Nanobody variants against histidinol-phosphatase

The target is histidinol-phosphatase from Peptoniphilus: MQEYNYHTHTYRCGHGVGREEEYVKSAIESQFKVLGFSEHLPFEDWIVPHERPTMAEKVEYEKIVRELGSKYPEIKIKLGYETEYFKDMDSYIKETSERVDYLILGQHSLERTDLYLHDSATDYEVRKMAEIVCKGLSTGYFKYLAHPDYFMRARETYSKECDKAIRQIAIAAKENCVYVELNLKGFLISKGIVDGEETNYYPYKKVFKTMSEIGPKFAIGYDAHSPKFLNNRDAEEQLRKAYSYLKIEEREFI

The starting nanobody, numbered sequentially rather than by an antibody scheme, is: QVQLQESGGGLVQAGGSLRLSCAASGRTFFEYNVGWFRQAPGKEREFVAAISDDGGDTYDADSVKGRFAISRDNAKNTVYLQMNSLKPEDTAVYYCAASRLWSGRWTPEMGSYWGQGTQVTVSS

Backbone model:
Amino acid sequence: MQEYNYHTHTYRCGHGVGREEEYVKSAIESQFKVLGFSEHLPFEDWIVPHERPTMAEKVEYEKIVRELGSKYPEIKIKLGYETEYFKDMDSYIKETSERVDYLILGQHSLERTDLYLHDSATDYEVRKMAEIVCKGLSTGYFKYLAHPDYFMRARETYSKECDKAIRQIAIAAKENCVYVELNLKGFLISKGIVDGEETNYYPYKKVFKTMSEIGPKFAIGYDAHSPKFLNNRDAEEQLRKAYSYLKIEEREFI
Amino acid sequence: QVQLQESGGGLVQAGGSLRLSCAASGRTFFEYNVGWFRQAPGKEREFVAAISDDGGDTYDADSVKGRFAISRDNAKNTVYLQMNSLKPEDTAVYYCAASRLWSGRWTPEMGSYWGQGTQVTVSS
Repeated sequence: MQEYNYHTHTYRCGHGVGREEEYVKSAIESQFKVLGFSEHLPFEDWIVPHERPTMAEKVEYEKIVRELGSKYPEIKIKLGYETEYFKDMDSYIKETSERVDYLILGQHSLERTDLYLHDSATDYEVRKMAEIVCKGLSTGYFKYLAHPDYFMRARETYSKECDKAIRQIAIAAKENCVYVELNLKGFLISKGIVDGEETNYYPYKKVFKTMSEIGPKFAIGYDAHSPKFLNNRDAEEQLRKAYSYLKIEEREFI
Repeated sequence: QVQLQESGGGLVQAGGSLRLSCAASGRTFFEYNVGWFRQAPGKEREFVAAISDDGGDTYDADSVKGRFAISRDNAKNTVYLQMNSLKPEDTAVYYCAASRLWSGRWTPEMGSYWGQGTQVTVSS
């Protein structure tokens, strides 16, 4: 059983449920020693009610998470965000990293005009995603890289360009001491066909085989969007078993 | 891109049961919450029930609570509405909708993708 979960959303993202305190109670019930909140970072010029909180909600979210840390001394509570990296928003993301405990890099799109990816991810788009992710990893703002294989949900094949992109990401994660996530929600719900085989889109087996050749550090993230999702300790064990060739971190590292 | 197709409608006597299916195409359907709506002739489309993307949360309209049960099977890209103890006032065209938004009670404006509908007729 891992001591931590750093990938946690709330009702504020529009597609999750439950207020922050409900997640804390569920984490205590599930015997977590550390719970990190990592809500989607809002951008002033990018309003997406079903994917991220508003700028106003950012203020309340940060206040509530810090207050809960005092209210529940039996568990460590960390304040963070999951965010894309955008070069034109570097100053905003940097300032955020200095104010909160941690950031998760989660690159769901190439531009702020796209809503959580294209319905397809071409080899070109995968290469561009890798370039952006590697730039973000080099900033030092991020402790954690979420679901690097998220793009697999939008394609039917794992190409040589995909493999090259994943290699670049793994090298950058290793060089910058950033943990790479195996996503538990994806393991439970992201099912389909890749290269003619029934599988999870993420975590995707060939991605993590390639990652293991480079050898960054690995962590399981719940990507919880409901308080009771934190109770999925049996699924955590199943994911760990399915990727038993990886050394997956069990101790807190943030 | 998600496409939705309802099936399982038909004619049933009051007190009977039906199971509706909402079959989806599209690789990203697993990320969508699904809601059922219904529309009787001359009335506005009304919310019936919803289920979250992971199946862990459901919400039922008061008019169907205890009689209808929503469920999903992401491996089959299908959401189900089990309708029991049917009444004549349940007669309507039933629509499924997919949305990235989660809210307990849905409005029609939340639906990003809609099916064509399936007729349910409950005779007295």

All structures and binding effects here come from computation, not measurement.

The variant with R to Y at position 27 is predicted to bind far less tightly than the starting design. In CDR1, R27 hydrogen-bonds to the backbone of target M152, R153, R155 and I193 and lies against E156 and Y201. With tyrosine, the binder cannot be placed reliably. A single hydroxyl probably cannot replace arginine's spread of hydrogen-bond donors.

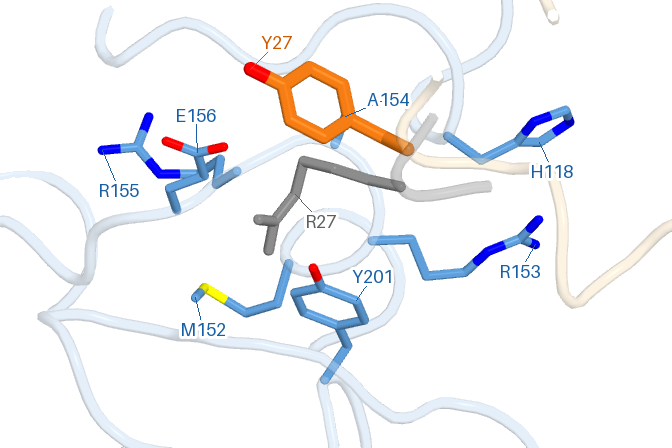
R to Y at position 27 near target M152, R153, R155 and Y201, with the old side chain gray, the new one orange and target residues blue. Throughout, dashed lines are the polar contacts of just the one model drawn; the text goes by what most predictions agree on, which may be fewer bonds.

Should D to G at position 53 be made, recognition of the target is expected to deteriorate sharply. This CDR2 aspartate forms a salt bridge with K185 on a target helix. Glycine has no side chain to meet that charge, which may be why no dependable binding arrangement emerges.

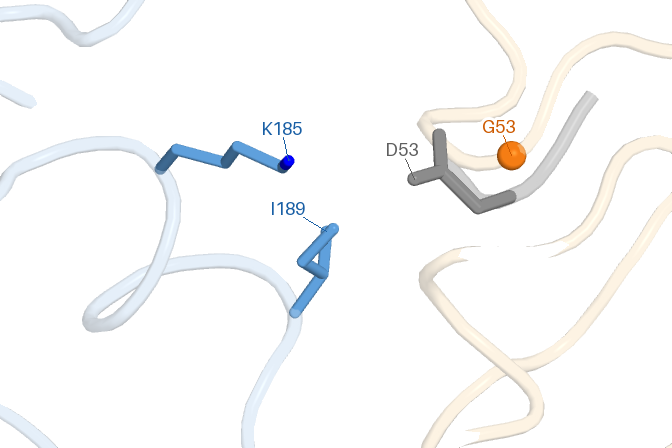
D to G at position 53, with target K185 and I189.

Given L to F at position 101, the model expects improved binding. In CDR3, L101 rests against H50 in a target loop. Phenylalanine keeps that contact and reaches P49, while the binder's W102 now touches target G16. A flat aromatic face plausibly suits the proline and histidine rings. This variant becomes the current lead.

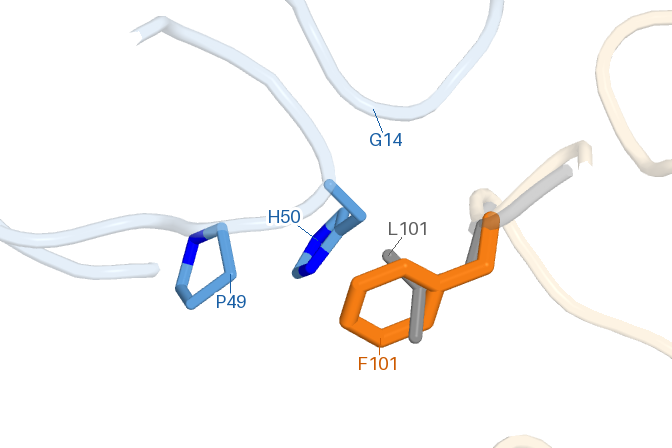
L to F at position 101, with target G14, P49 and H50.

Changing D to H at position 53 leaves the binder's predicted hold much looser than the current lead's. Aspartate pairs with target K185 and touches I189, whereas histidine hydrogen-bonds to K185 and leans on H225. The binder's D54 and D57 gain contacts with target S226 and V17, respectively, but D57 loses its salt bridge to K228. A largely neutral ring seems a poor substitute for a negative charge beside lysine.

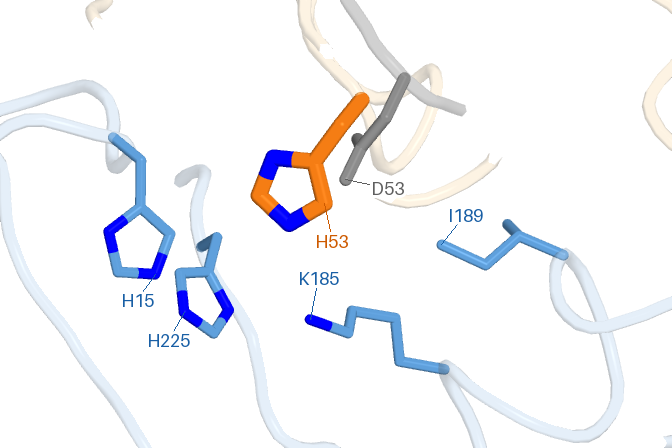
D to H at position 53, with target K185, I189 and H225.

Due to S to R at position 103, the modelled interaction is badly undermined. This CDR3 serine has no lasting contact with the target, yet arginine leaves the binder's placement uncertain. The contacts do not explain the loss.

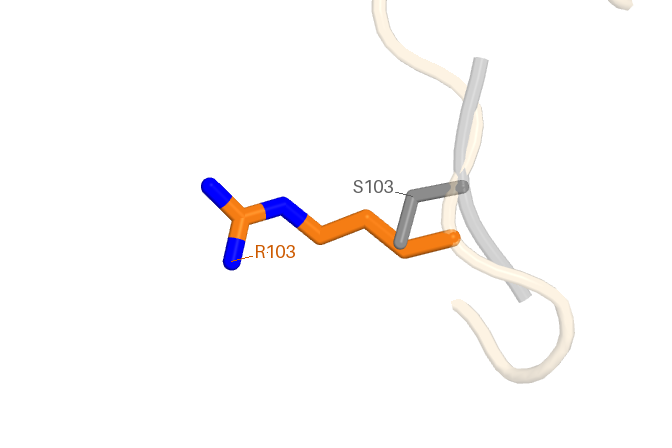
S to R at position 103, with no target residue near enough to draw.

The variant with F to M at position 30 is predicted to bind far more weakly than the current lead. The CDR1 phenylalanine nestles among target R153, I189, S190, Y201 and Y202, while methionine gives no trustworthy complex. Hydrophobicity alone appears insufficient here, and the rigid ring probably matters.

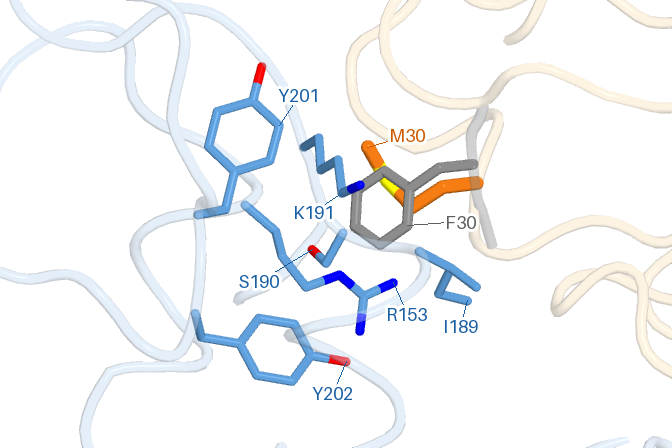
F to M at position 30, with target R153, I189, Y201 and Y202.

With F to S at position 30, recognition is expected to fall steeply. The model finds no settled way to dock this variant. Small, polar serine would leave vacant most of the space that the ring fills beside target I189, Y201 and Y202.

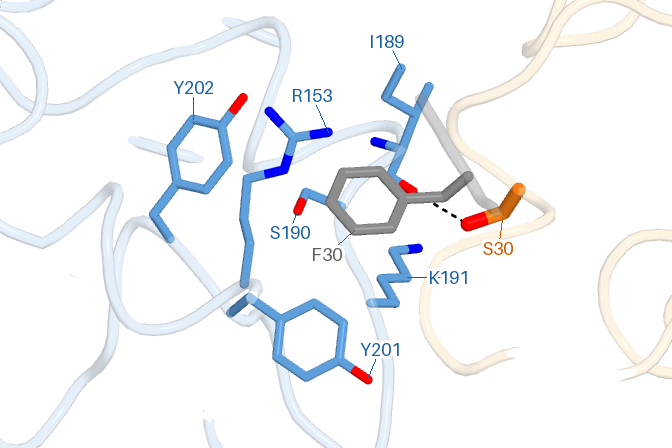
F to S at position 30, with target I189, S190, Y201 and Y202.

Given D to P at position 57, the model expects essentially unaltered binding. In CDR2, D57 forms a salt bridge with target K228. Proline instead sits against V17 and S226, and the binder's W102 loses touch with target G16. The gains and losses may roughly cancel, and the current lead keeps aspartate.

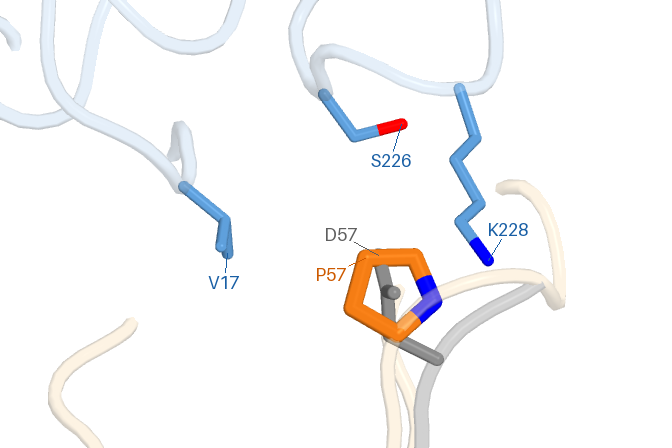
D to P at position 57, with target V17, S226 and K228.

Changing F to R at position 101 greatly loosens the computed hold on the target. Phenylalanine covers target P49 and H50, but arginine yields no reliable pose. A flexible, charged side chain is probably a poor match for those rings.

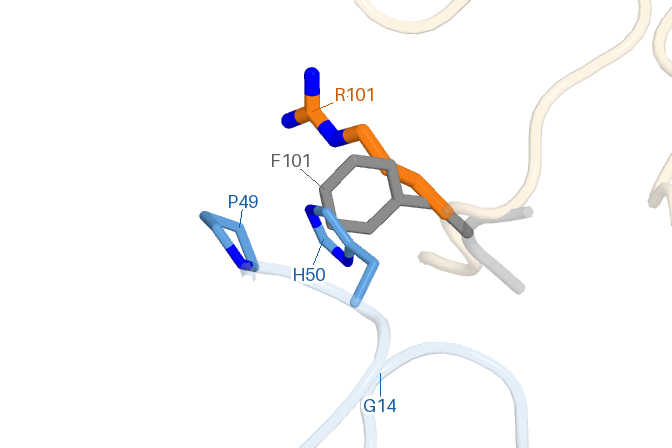
F to R at position 101, with target P49 and H50.

Due to W to L at position 102, the predicted interaction is reinforced. Both residues make a backbone-to-backbone hydrogen bond from CDR3 to target G14 and lie along H15, G16 and V17. The smaller leucine may fit this loop more comfortably, though the unchanged contacts do not reveal the cause. It joins F101 in the current lead.

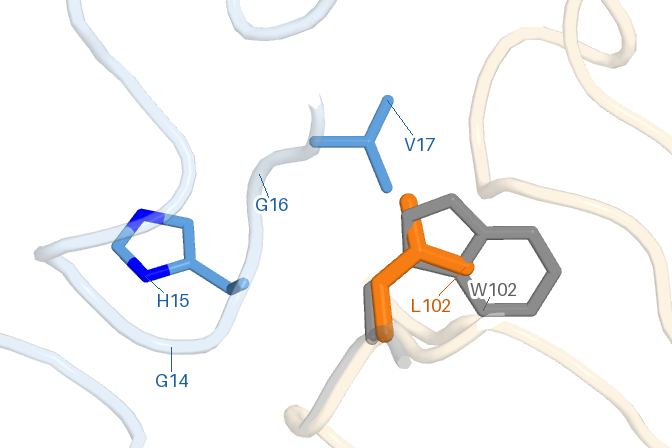
W to L at position 102, with target G14, H15, G16 and V17.

The variant with D to L at position 54 is predicted to bind about as tightly as the current lead. In CDR2, aspartate touches target F229, and leucine adds K185, L188 and I189. Elsewhere, the binder's R27 gains contact with target R153 and A154 but loses hydrogen bonds to M152 and I193, and its R100 leaves target H50. These losses may offset the wider hydrophobic contact. The change is not kept.

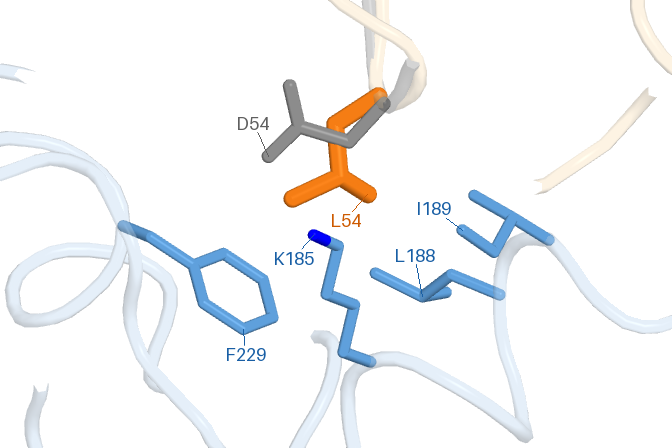
D to L at position 54, with target K185, L188, I189 and F229.

Should D to G at position 53 be made in the current lead, which now carries F101 and L102, recognition is expected to worsen greatly. The salt bridge to target K185 and the contact with I189 have no glycine equivalent, and the docking is again uncertain. The improved CDR3 apparently cannot compensate.

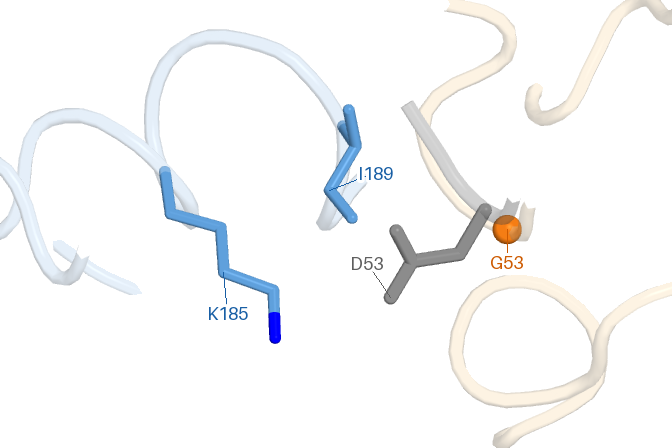
D to G at position 53, with target K185 and I189.

Given E to I at position 31, the model expects much diminished binding. This CDR1 glutamate forms a salt bridge with target R153, whereas isoleucine only rests against it. The binder's R27 also loses its bonds to target M152 and I193, and its F30 parts from target Y202. The charge pair likely helps seat the whole loop.

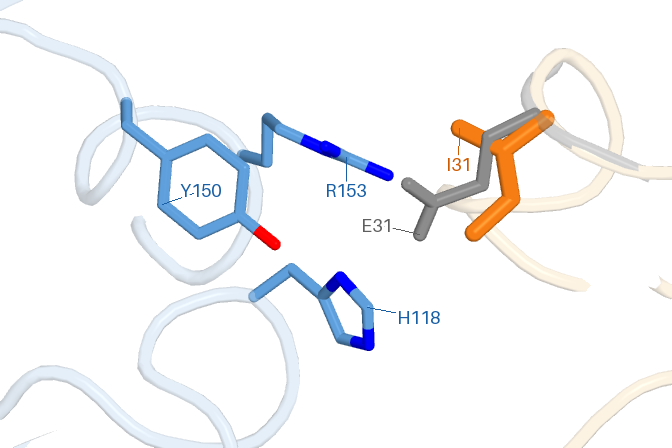
E to I at position 31, with target Y150 and R153.

Changing R to D at position 27 leaves the predicted hold far looser, with no credible placement of the binder. Aspartate is too short to reproduce arginine's reach and cannot donate hydrogen bonds to the target backbone. Its charge may also be unwelcome near target E156.

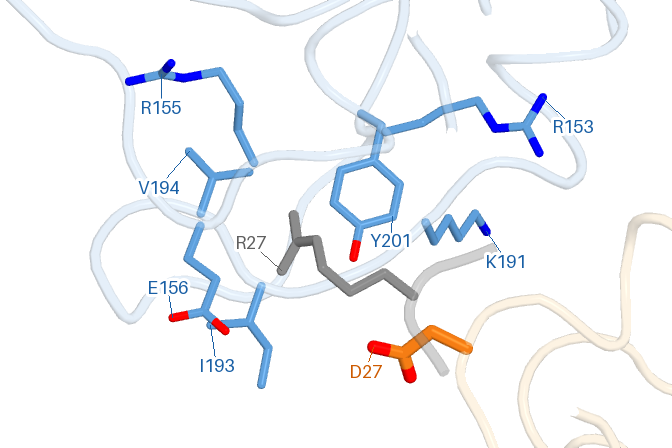
R to D at position 27, with target R153, R155, E156 and I193.

Due to F to G at position 30, the computed interaction is severely weakened. Of the target pocket that phenylalanine fills, glycine only grazes I189. The binder's R27 and E31 find hydrogen bonds to target Y201 and S190, respectively, but R27 loses M152, E156 and I193. The binder's R100 also ends up near the like charge of target R153. The ring seems to position its neighbours as well as make its own contacts.

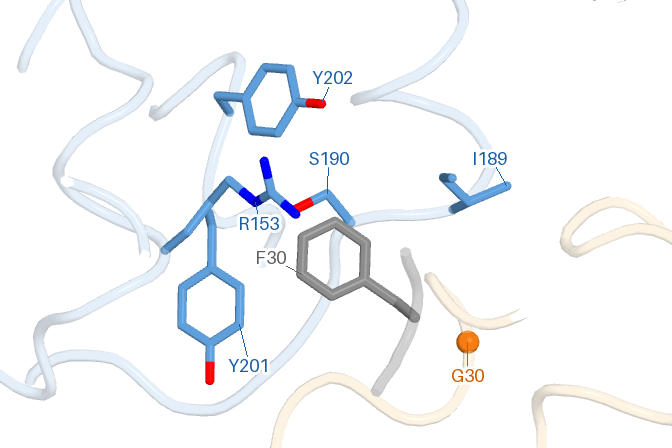
F to G at position 30, with target R153, I189, Y201 and Y202.

The variant with F to N at position 101 is predicted to bind far less tightly than the current lead. Asparagine hydrogen-bonds to target H50 but gives up the ring's packing against P49 and H50. The binder's R100 and L102 both lose target H15, and its R27 loses the bond to target I193. As with arginine, polarity appears to be a poor trade for nonpolar surface here.

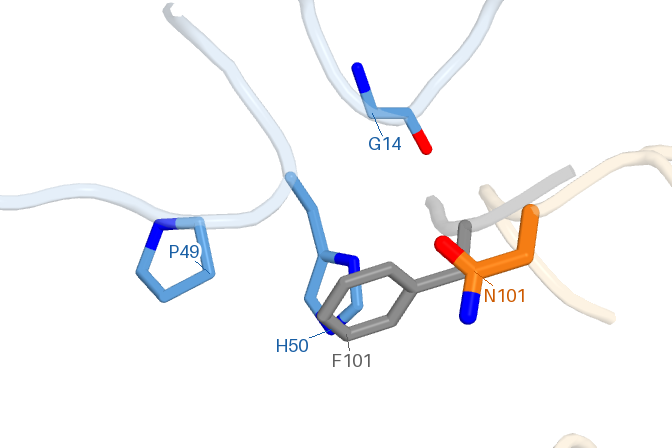
F to N at position 101, with target P49 and H50.

The best design overall carries L to F at position 101 and W to L at position 102. It has a confidently modelled interface and is predicted to bind far better than the start. Its sequence is: QVQLQESGGGLVQAGGSLRLSCAASGRTFFEYNVGWFRQAPGKEREFVAAISDDGGDTYDADSVKGRFAISRDNAKNTVYLQMNSLKPEDTAVYYCAASRFLSGRWTPEMGSYWGQGTQVTVSS

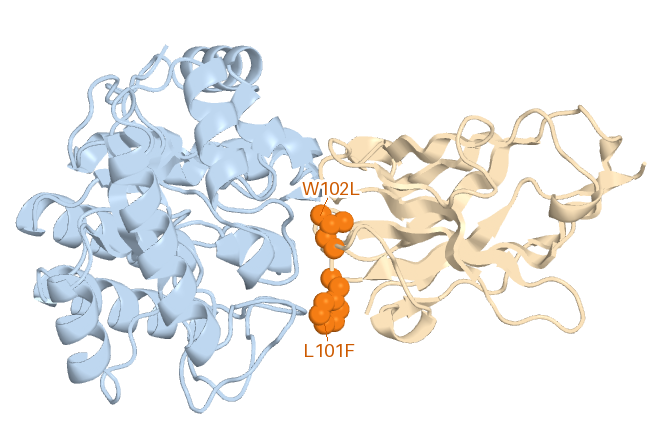
The final complex, with the target pale blue, the binder pale orange and the changed side chains at positions 101 and 102 as orange spheres.

Against this target, the predictions favor a CDR1 with arginine at 27 to bond to the target backbone, phenylalanine at 30 to fill the pocket by I189, Y201 and Y202, and glutamate at 31 to pair with R153. In CDR2 they favor aspartate at 53 opposite target K185, while 54 tolerates leucine and 57 tolerates proline without gain. In CDR3 they favor phenylalanine at 101 against target P49 and H50, and leucine over tryptophan at 102 along the target loop from G14 to V17. The binder's R100 forms a salt bridge with target E51, though no variant tests it directly. The predictions argue against removing the charges at 31 and 53, replacing R27 with tyrosine or aspartate, losing the ring at 30, putting polar side chains at 101, or placing arginine at 103.